# Substitutions in a nanobody directed at a Sorangium glycogen-binding domain protein

The nanobody covers a target surface built mainly from β-strands and an adjoining loop, where aromatic and aliphatic side chains lie among charged ones. The target is an AMP-activated protein kinase glycogen-binding domain-containing protein from Sorangium, and the sequence shown may be a single domain of it.

Target sequence: MKRIKLKLHSDEYHLSAVGFLFEAPAPAADPEGVKPFSIRNTVFPEFDLEPGNYVFRFRIRNGSGKFQLFAFDPKTNQSTRAEYDTASGADGLTFRFTVAP

Starting nanobody (VHH): QVQLVESGGGLVQAGGSLRLSCAASGSVFSIDAMGWYRQAPGKQRELVAAILRDDYAYYADSVKGRFTISRDNAKNTVYLQMNSLKPGDTAVYYCNLVRRVGTGFEHYWGQGTQVTVSS

The predicted pose of the binder on its target:
Amino acid sequence: MKRIKLKLHSDEYHLSAVGFLFEAPAPAADPEGVKPFSIRNTVFPEFDLEPGNYVFRFRIRNGSGKFQLFAFDPKTNQSTRAEYDTASGADGLTFRFTVAP
Amino acid sequence: QVQLVESGGGLVQAGGSLRLSCAASGSVFSIDAMGWYRQAPGKQRELVAAILRDDYAYYADSVKGRFTISRDNAKNTVYLQMNSLKPGDTAVYYCNLVRRVGTGFEHYWGQGTQVTVSS
Repeated sequence: MKRIKLKLHSDEYHLSAVGFLFEAPAPAADPEGVKPFSIRNTVFPEFDLEPGNYVFRFRIRNGSGKFQLFAFDPKTNQSTRAEYDTASGADGLTFRFTVAP
Repeated sequence: QVQLVESGGGLVQAGGSLRLSCAASGSVFSIDAMGWYRQAPGKQRELVAAILRDDYAYYADSVKGRFTISRDNAKNTVYLQMNSLKPGDTAVYYCNLVRRVGTGFEHYWGQGTQVTVSS
């Protein structure tokens, strides 16, 4: 397992991303399934994840416009970043990242 | 400790509808998500739909537009309305409940309910 930190950056301090993290591309063969969480500017959740490909499927709340999502592995210095510019309440957004072996 | 009881499965003709229910009991505080998985014979278990406490829902591409997930937070119950059923929807459907514990997750599973869609 790897400790992965997720981060949201936005000038809208109350903007949050709410959704589900799951391992892709297949439905999880492991019964653990969907991992719910939300991300805000001041809250950087950490997860213990097995190596693999992950999808965070989400909508935004409490804001609109530009924001960034990051997945960061502090031990390898690997990070994934995605940039967004969305309307208020935008849904069906995805953030994809890989946890290396 | 959490127990999940599914109901509503059965045999239905293609194009038909079923409504699945799953009631959670026991230590059911702080539920982050509930959802439905399915497993057909010889296939891996796959996520069908999931719903957060605030009603944000996710659907697998294969069921979008046909299935609707909803929940009643007061009853700790999740529903799956399945419309326009196809033989490929035949599977055992499992209810799932998820809550976050530290950096990990606790998952609870029902025993499953069979859905069979005949041509």

The structures are predictions, and every binding outcome is inferred from them rather than measured. Numbering is sequential along each chain and follows no antibody scheme. Each mutant is built from and compared with the parent sequence, meaning the best design up to that point.

## 1. Mutant D32K, Y56E, Y58N

If D32K, Y56E and Y58N are made, the binder is predicted to bind the target worse. In the parent, CDR1 Asp32 touches target Pro36. CDR2 Tyr56 lies across target Val18, Gly19, Phe20, Phe58 and Arg59 and hydrogen-bonds to Asp91, while binder Tyr58 rests against target Phe20 and Arg57.

The mutant cannot be placed reliably, so its contacts are unknown. Trading both rings for smaller polar groups may leave Phe20 poorly covered, but no single substitution can be blamed.

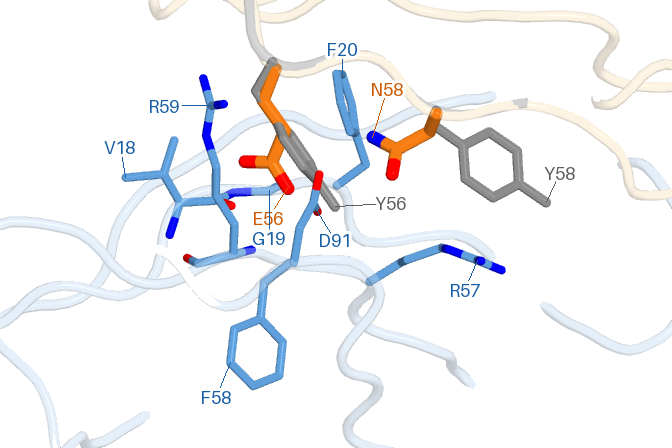
Y56E and Y58N overlaid on the parent's pose near target Phe20, Arg57, Arg59 and Asp91, with old side chains in gray, new ones in orange and target residues in blue. Dashes in these pictures mark polar contacts in a single prediction; some don't hold up in repeat predictions, and the text doesn't count them.

## 2. Mutant D55T

Regarding D55T, the binder is predicted to hold the target more loosely. CDR2 Asp55 has no persistent contact with the target, and the threonine mutant has no dependable pose, so contacts do not explain the loss. The aspartate may help shape the loop or complement nearby target Arg59 and Arg61 at a distance.

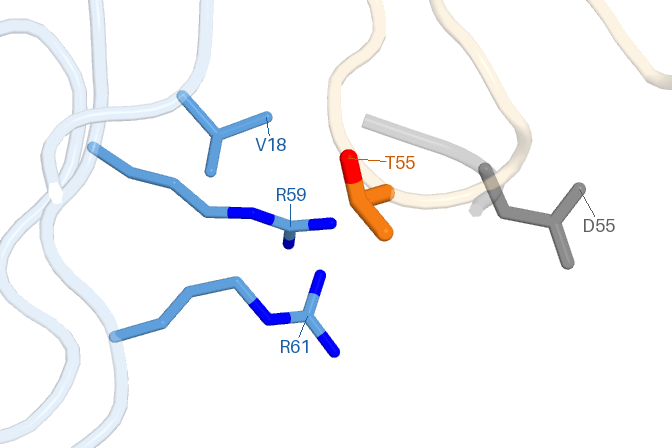
D55T overlaid on the parent's pose, with target Val18, Arg59 and Arg61.

## 3. Mutant I51D, L52Y, T103L

Binding is examined for I51D, L52Y and T103L together, and the computed result is a loss relative to the parent. In CDR2, Ile51 only grazes target Phe20, whereas Leu52 sits against Val18, Gly19, Phe20 and Pro36. CDR3 Thr103 contacts target Glu46 and Phe47 and hydrogen-bonds to Asp48, including a backbone-to-backbone bond.

The mutant's placement is uncertain. A charge at binder position 51, a bulkier ring at 52 or the missing hydroxyl at 103 could each contribute.

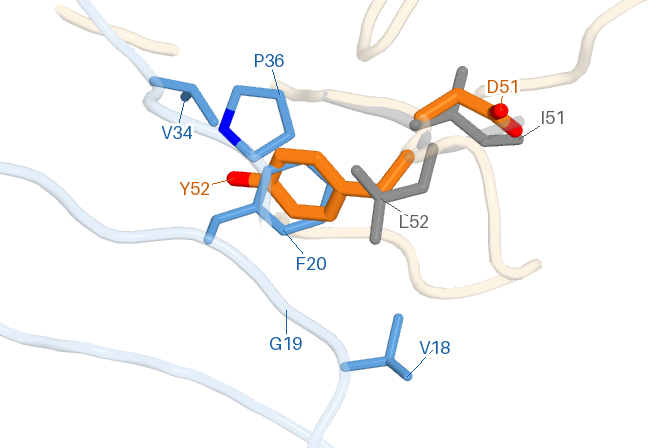
L52Y and I51D overlaid on the parent's pose, with target Val18, Gly19, Phe20 and Pro36.

## 4. Mutant A50H, L52T, T103S

With A50H, L52T and T103S, predicted binding weakens. Binder Ala50 lies against target Phe20, where histidine may be too large. Threonine at binder position 52 offers the same patch less nonpolar surface than leucine, and serine at 103 keeps a hydroxyl for target Asp48 but lacks threonine's methyl group. No trustworthy complex emerges, and these possibilities cannot be separated.

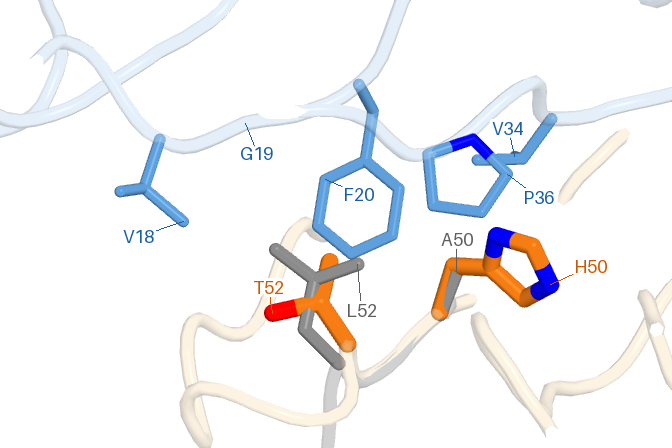
L52T and A50H overlaid on the parent's pose, with target Val18, Gly19, Phe20 and Pro36.

## 5. Mutant D54E, Y58E, T103W

For D54E, Y58E and T103W, modelled engagement with the target likely fades. CDR2 Asp54 forms a salt bridge with target Arg61, and glutamate keeps the charge but changes its reach. Binder Glu58 puts a carboxylate where a ring meets target Phe20, and Trp103 brings bulk to the close backbone pairing with target Asp48. Without a settled pose for the mutant, the cause remains open.

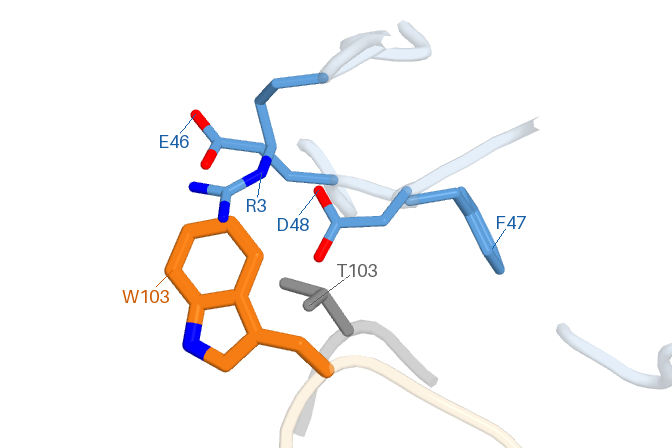
T103W overlaid on the parent's pose, with target Arg3, Glu46, Phe47 and Asp48.

## 6. Mutant Y58I

If Y58I is made, the binder is predicted to bind the target better. Binder Tyr58 contacts target Phe20 and Arg57, whereas isoleucine keeps Phe20 and meets Pro27 and Val34. The branched aliphatic side chain appears to suit this nonpolar cluster better than a phenol ring does, even though framework Trp109 loses its contact with target Pro31. Y58I is carried forward into the parent sequence.

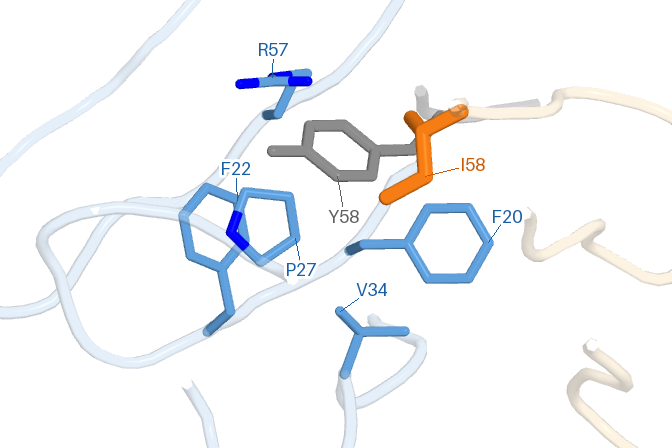
Y58I with target Phe20, Phe22, Pro27, Val34 and Arg57.

## 7. Mutant D54G, Y56V, F105I

As for D54G, Y56V and F105I, the binder is expected to hold the target far more loosely. In the current parent, Asp54 forms salt bridges with target Arg59 and Arg61 and a backbone hydrogen bond to Arg59. Binder Tyr56 covers the region around target Gly19 and Phe20, and CDR3 Phe105 lies against target Lys35, Pro36 and Phe47.

The substitutions remove a charge and two rings at once, plausibly weakening both loops' hold. The mutant yields no reliable binding geometry.

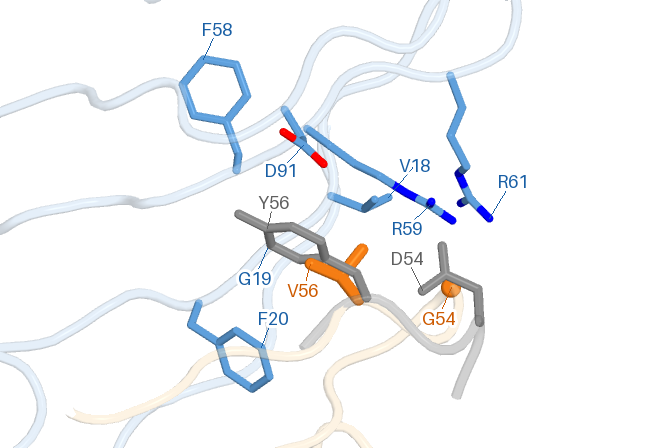
Y56V and D54G overlaid on the parent's pose, with target Gly19, Phe20, Arg59, Arg61 and Asp91.

## 8. Mutant D54G

Binding is examined for D54G alone, and the predicted result is a loss relative to the parent. The mutant's position on the target is unresolved, but glycine cannot form the salt bridges to target Arg59 and Arg61 and may also loosen CDR2. The loss is smaller than for mutant 7, which suggests that Y56V, F105I or both add to the penalty there.

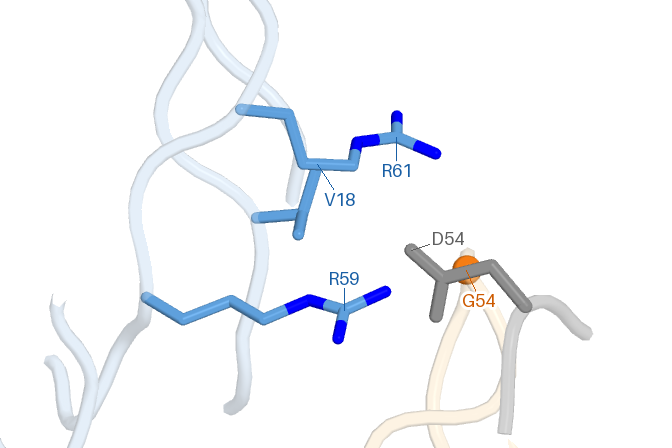
D54G overlaid on the parent's pose, with target Val18, Arg59 and Arg61.

## 9. Mutant D54Y

With D54Y, predicted binding weakens sharply. Tyrosine, like glycine, removes the binder's negative charge beside target Arg59 and Arg61, and again no dependable pose is found. Aromatic rings can stack with arginine, but that does not seem to replace the ion pairs here. Crowding might explain why tyrosine fares worse than glycine.

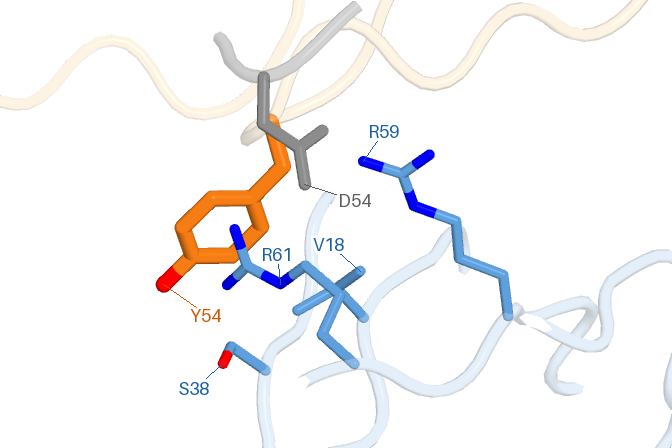
D54Y overlaid on the parent's pose, with target Val18, Ser38, Arg59 and Arg61.

## 10. Mutant H107R

For H107R, modelled engagement with the target likely intensifies. CDR3 His107 hydrogen-bonds to the backbone of target Glu32. Arginine extends this bonding along the backbone of Glu32, Gly33 and Val34 and lies against Gly33. Elsewhere, binder Ala33 gains contact with target Phe20, and framework Leu47 with target Val34.

A long side chain with several hydrogen-bond donors suits a loop's exposed carbonyls, apparently enough to outweigh the nearby positive charge of target Lys35. H107R joins the parent sequence.

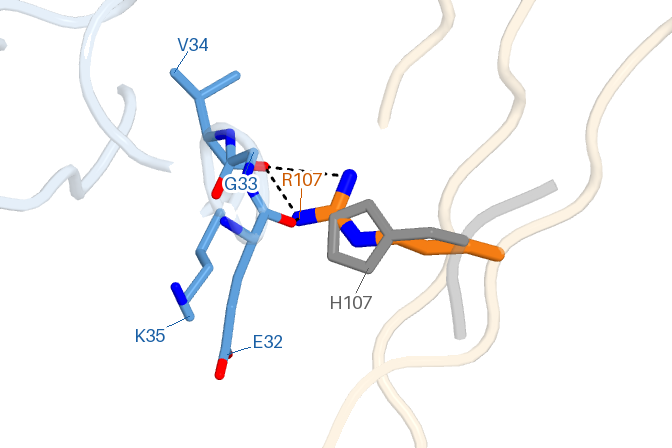
H107R with target Glu32, Gly33, Val34 and Lys35.

## 11. Mutant Y56D

If Y56D is made, the binder is predicted to bind the target much worse. The parent's Tyr56 spreads over target Gly19, Phe20, Phe58 and Arg59. The mutant cannot be positioned with confidence, but a short carboxylate would cover little of that surface and could be repelled by target Asp91. The nearby target arginines do not seem to compensate.

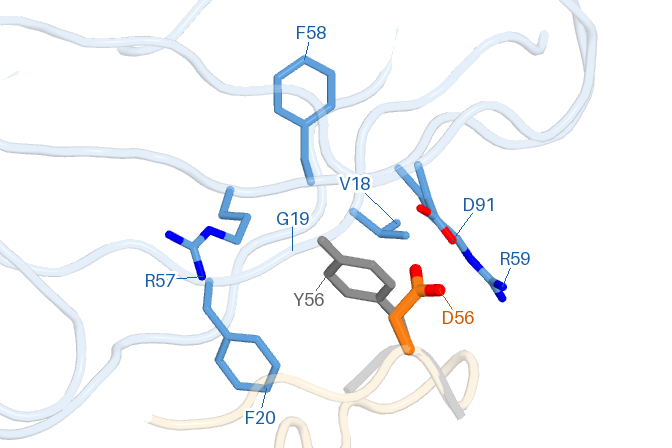
Y56D overlaid on the parent's pose, with target Gly19, Phe20, Arg57, Phe58, Arg59 and Asp91.

## 12. Mutant R107Y

Regarding R107Y, the binder is predicted to hold the target more loosely. Tyrosine rests against target Glu32 but makes none of arginine's hydrogen bonds to the loop backbone. The contacts of binder Ala33 with target Phe20 and binder Leu47 with target Val34 also disappear. Relieving the like-charge approaches, binder Arg107 to target Lys35 and binder Lys64 to target Arg57, apparently does not offset these losses.

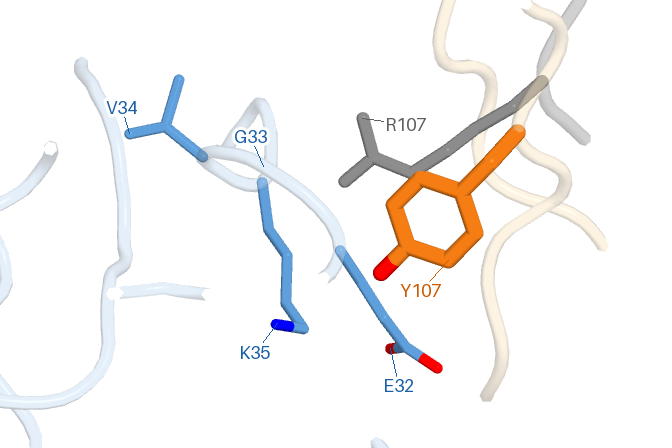
R107Y with target Glu32, Gly33, Val34 and Lys35.

## 13. Mutant R107Q

Binding is examined for R107Q, and the computed result is a large loss relative to the parent. Glutamine can donate hydrogen bonds, but it is shorter than arginine and only brushes target Gly33. Binder Ala33 also loses target Phe20.

Meanwhile, binder Tyr56 gains a hydrogen bond to target Asp91, and binder Arg100 and Phe105 gain contact with target Phe47. The lost bonds to the loop probably matter more, although the contacts do not explain why glutamine fares worse than tyrosine.

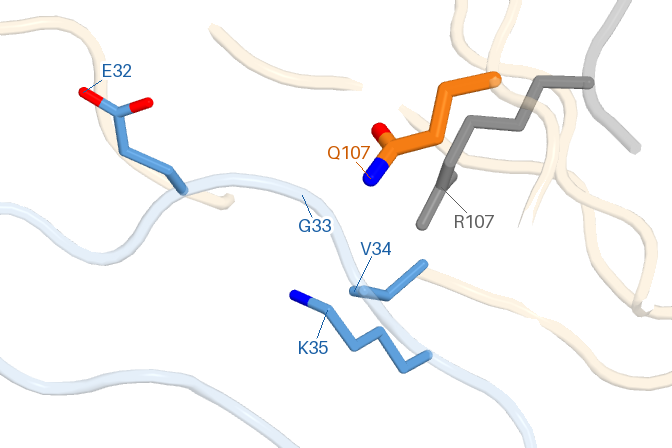
R107Q with target Glu32, Gly33, Val34 and Lys35.

## 14. Mutant D32W

With D32W, predicted binding weakens greatly. Binder Asp32 touches target Pro36, and tryptophan keeps that contact and adds target Phe37. Elsewhere, binder Tyr56 gains a hydrogen bond to the backbone of target Phe58, and binder Arg107 gains contact with target Glu32.

However, framework Tyr37 shifts from target Gly33 to Pro31 and loses its hydrogen bond to the Val34 backbone, while binder Ala33 loses target Phe20. The large indole may gain local contact at the cost of how the whole nanobody sits.

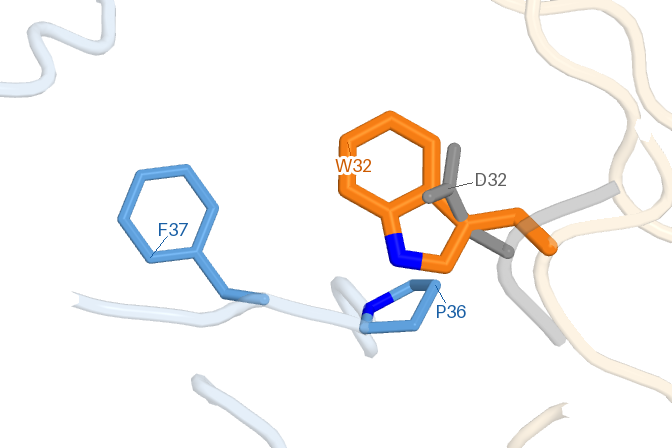
D32W with target Pro36 and Phe37.

## 15. Mutant Y56F, G104R, F105W

For Y56F, G104R and F105W, modelled engagement with the target likely intensifies. Binder Phe56 keeps tyrosine's contacts with target Gly19, Phe20, Phe58 and Arg59 and adds Arg57 and Asp91. CDR3 Gly104 has no lasting contact, whereas arginine forms a salt bridge with target Asp48.

Binder Phe105 lies against target Lys35, Pro36 and Phe37. Tryptophan keeps Lys35 and Pro36, trades Phe37 for Phe47 and Leu49, and hydrogen-bonds to the Pro36 backbone. Binder Arg100 exchanges a hydrogen bond to the backbone of target Glu46 for contact with Phe47. Each substitution could help, but none is isolated, and all three are carried forward.

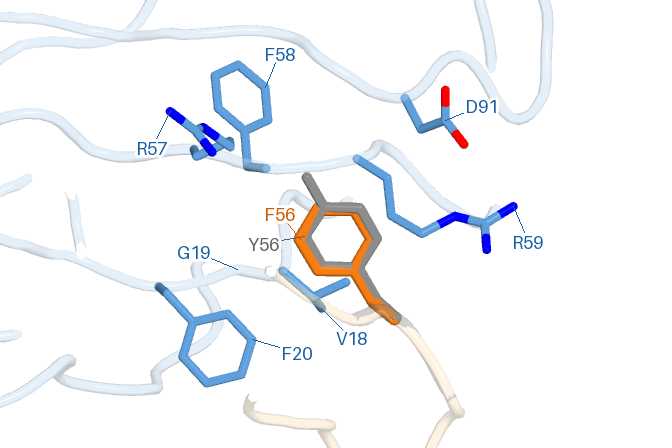
Y56F with target Gly19, Phe20, Arg57, Phe58, Arg59 and Asp91.

## 16. Mutant L52R, Y59F, R104K

If L52R, Y59F and R104K are made, the binder is predicted to bind the target about equally well. Binder Arg52 keeps leucine's contacts with target Val18, Gly19 and Phe20, loses Pro36, and hydrogen-bonds to the backbone of Gly19 and Phe37. Binder position 59 only skims target Pro27 and Arg57 with either ring.

Binder Lys104 touches target Asp48 without arginine's salt bridge, while binder Asp54 regains its salt bridge and backbone hydrogen bond with target Arg59. Gains and losses may cancel, and the parent sequence is retained.

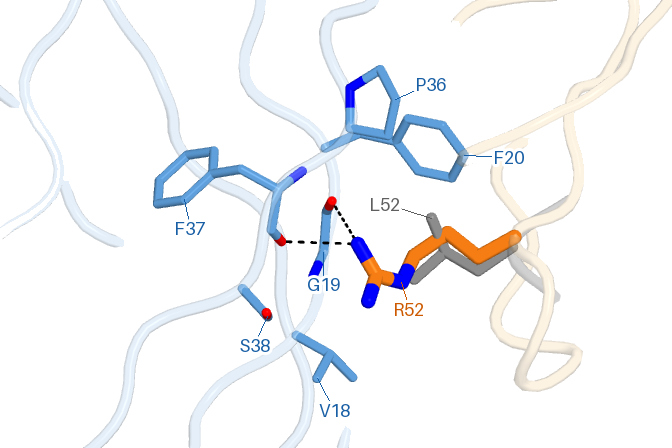
L52R with target Val18, Gly19, Phe20, Pro36 and Phe37.

## Final design and target preferences

The best design is mutant 15, carrying Y56F, Y58I, G104R, F105W and H107R. It is predicted to bind far better than the starting nanobody, and its interface is modelled with confidence.

Final sequence: QVQLVESGGGLVQAGGSLRLSCAASGSVFSIDAMGWYRQAPGKQRELVAAILRDDFAIYADSVKGRFTISRDNAKNTVYLQMNSLKPGDTAVYYCNLVRRVGTRWERYWGQGTQVTVSS

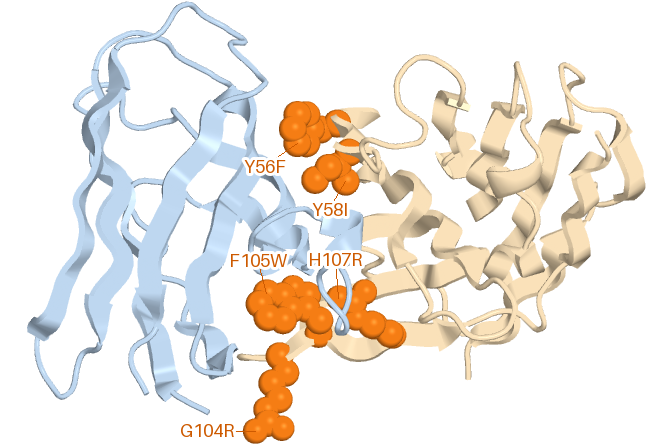
The whole final complex, with the target in pale blue, the binder in pale orange and the side chains that differ from the start as orange spheres.

Around target Phe20, the predictions favor nonpolar cover from CDR2: an aromatic ring at binder position 56 and isoleucine at 58, supported by Ala50 and Leu52. Arginine at 52 is tolerated in one combination. At the basic edge formed by target Arg59 and Arg61, they favor keeping binder Asp54, along with Asp55, whose role is unexplained.

In CDR3, the clearest preference is for Arg107, which bonds to the target backbone from Glu32 to Val34. The favored design also keeps Thr103 paired with target Asp48, sets Arg104 against that same carboxylate and places Trp105 between target Pro36 and Phe47, although these positions are tested only in combinations.

The predictions argue against aspartate at binder position 56, glycine or tyrosine at 54, threonine at 55, tyrosine or glutamine at 107, and tryptophan at 32. Added contacts appear to help only when the existing hold on the Phe20 patch and the neighboring target loop is preserved.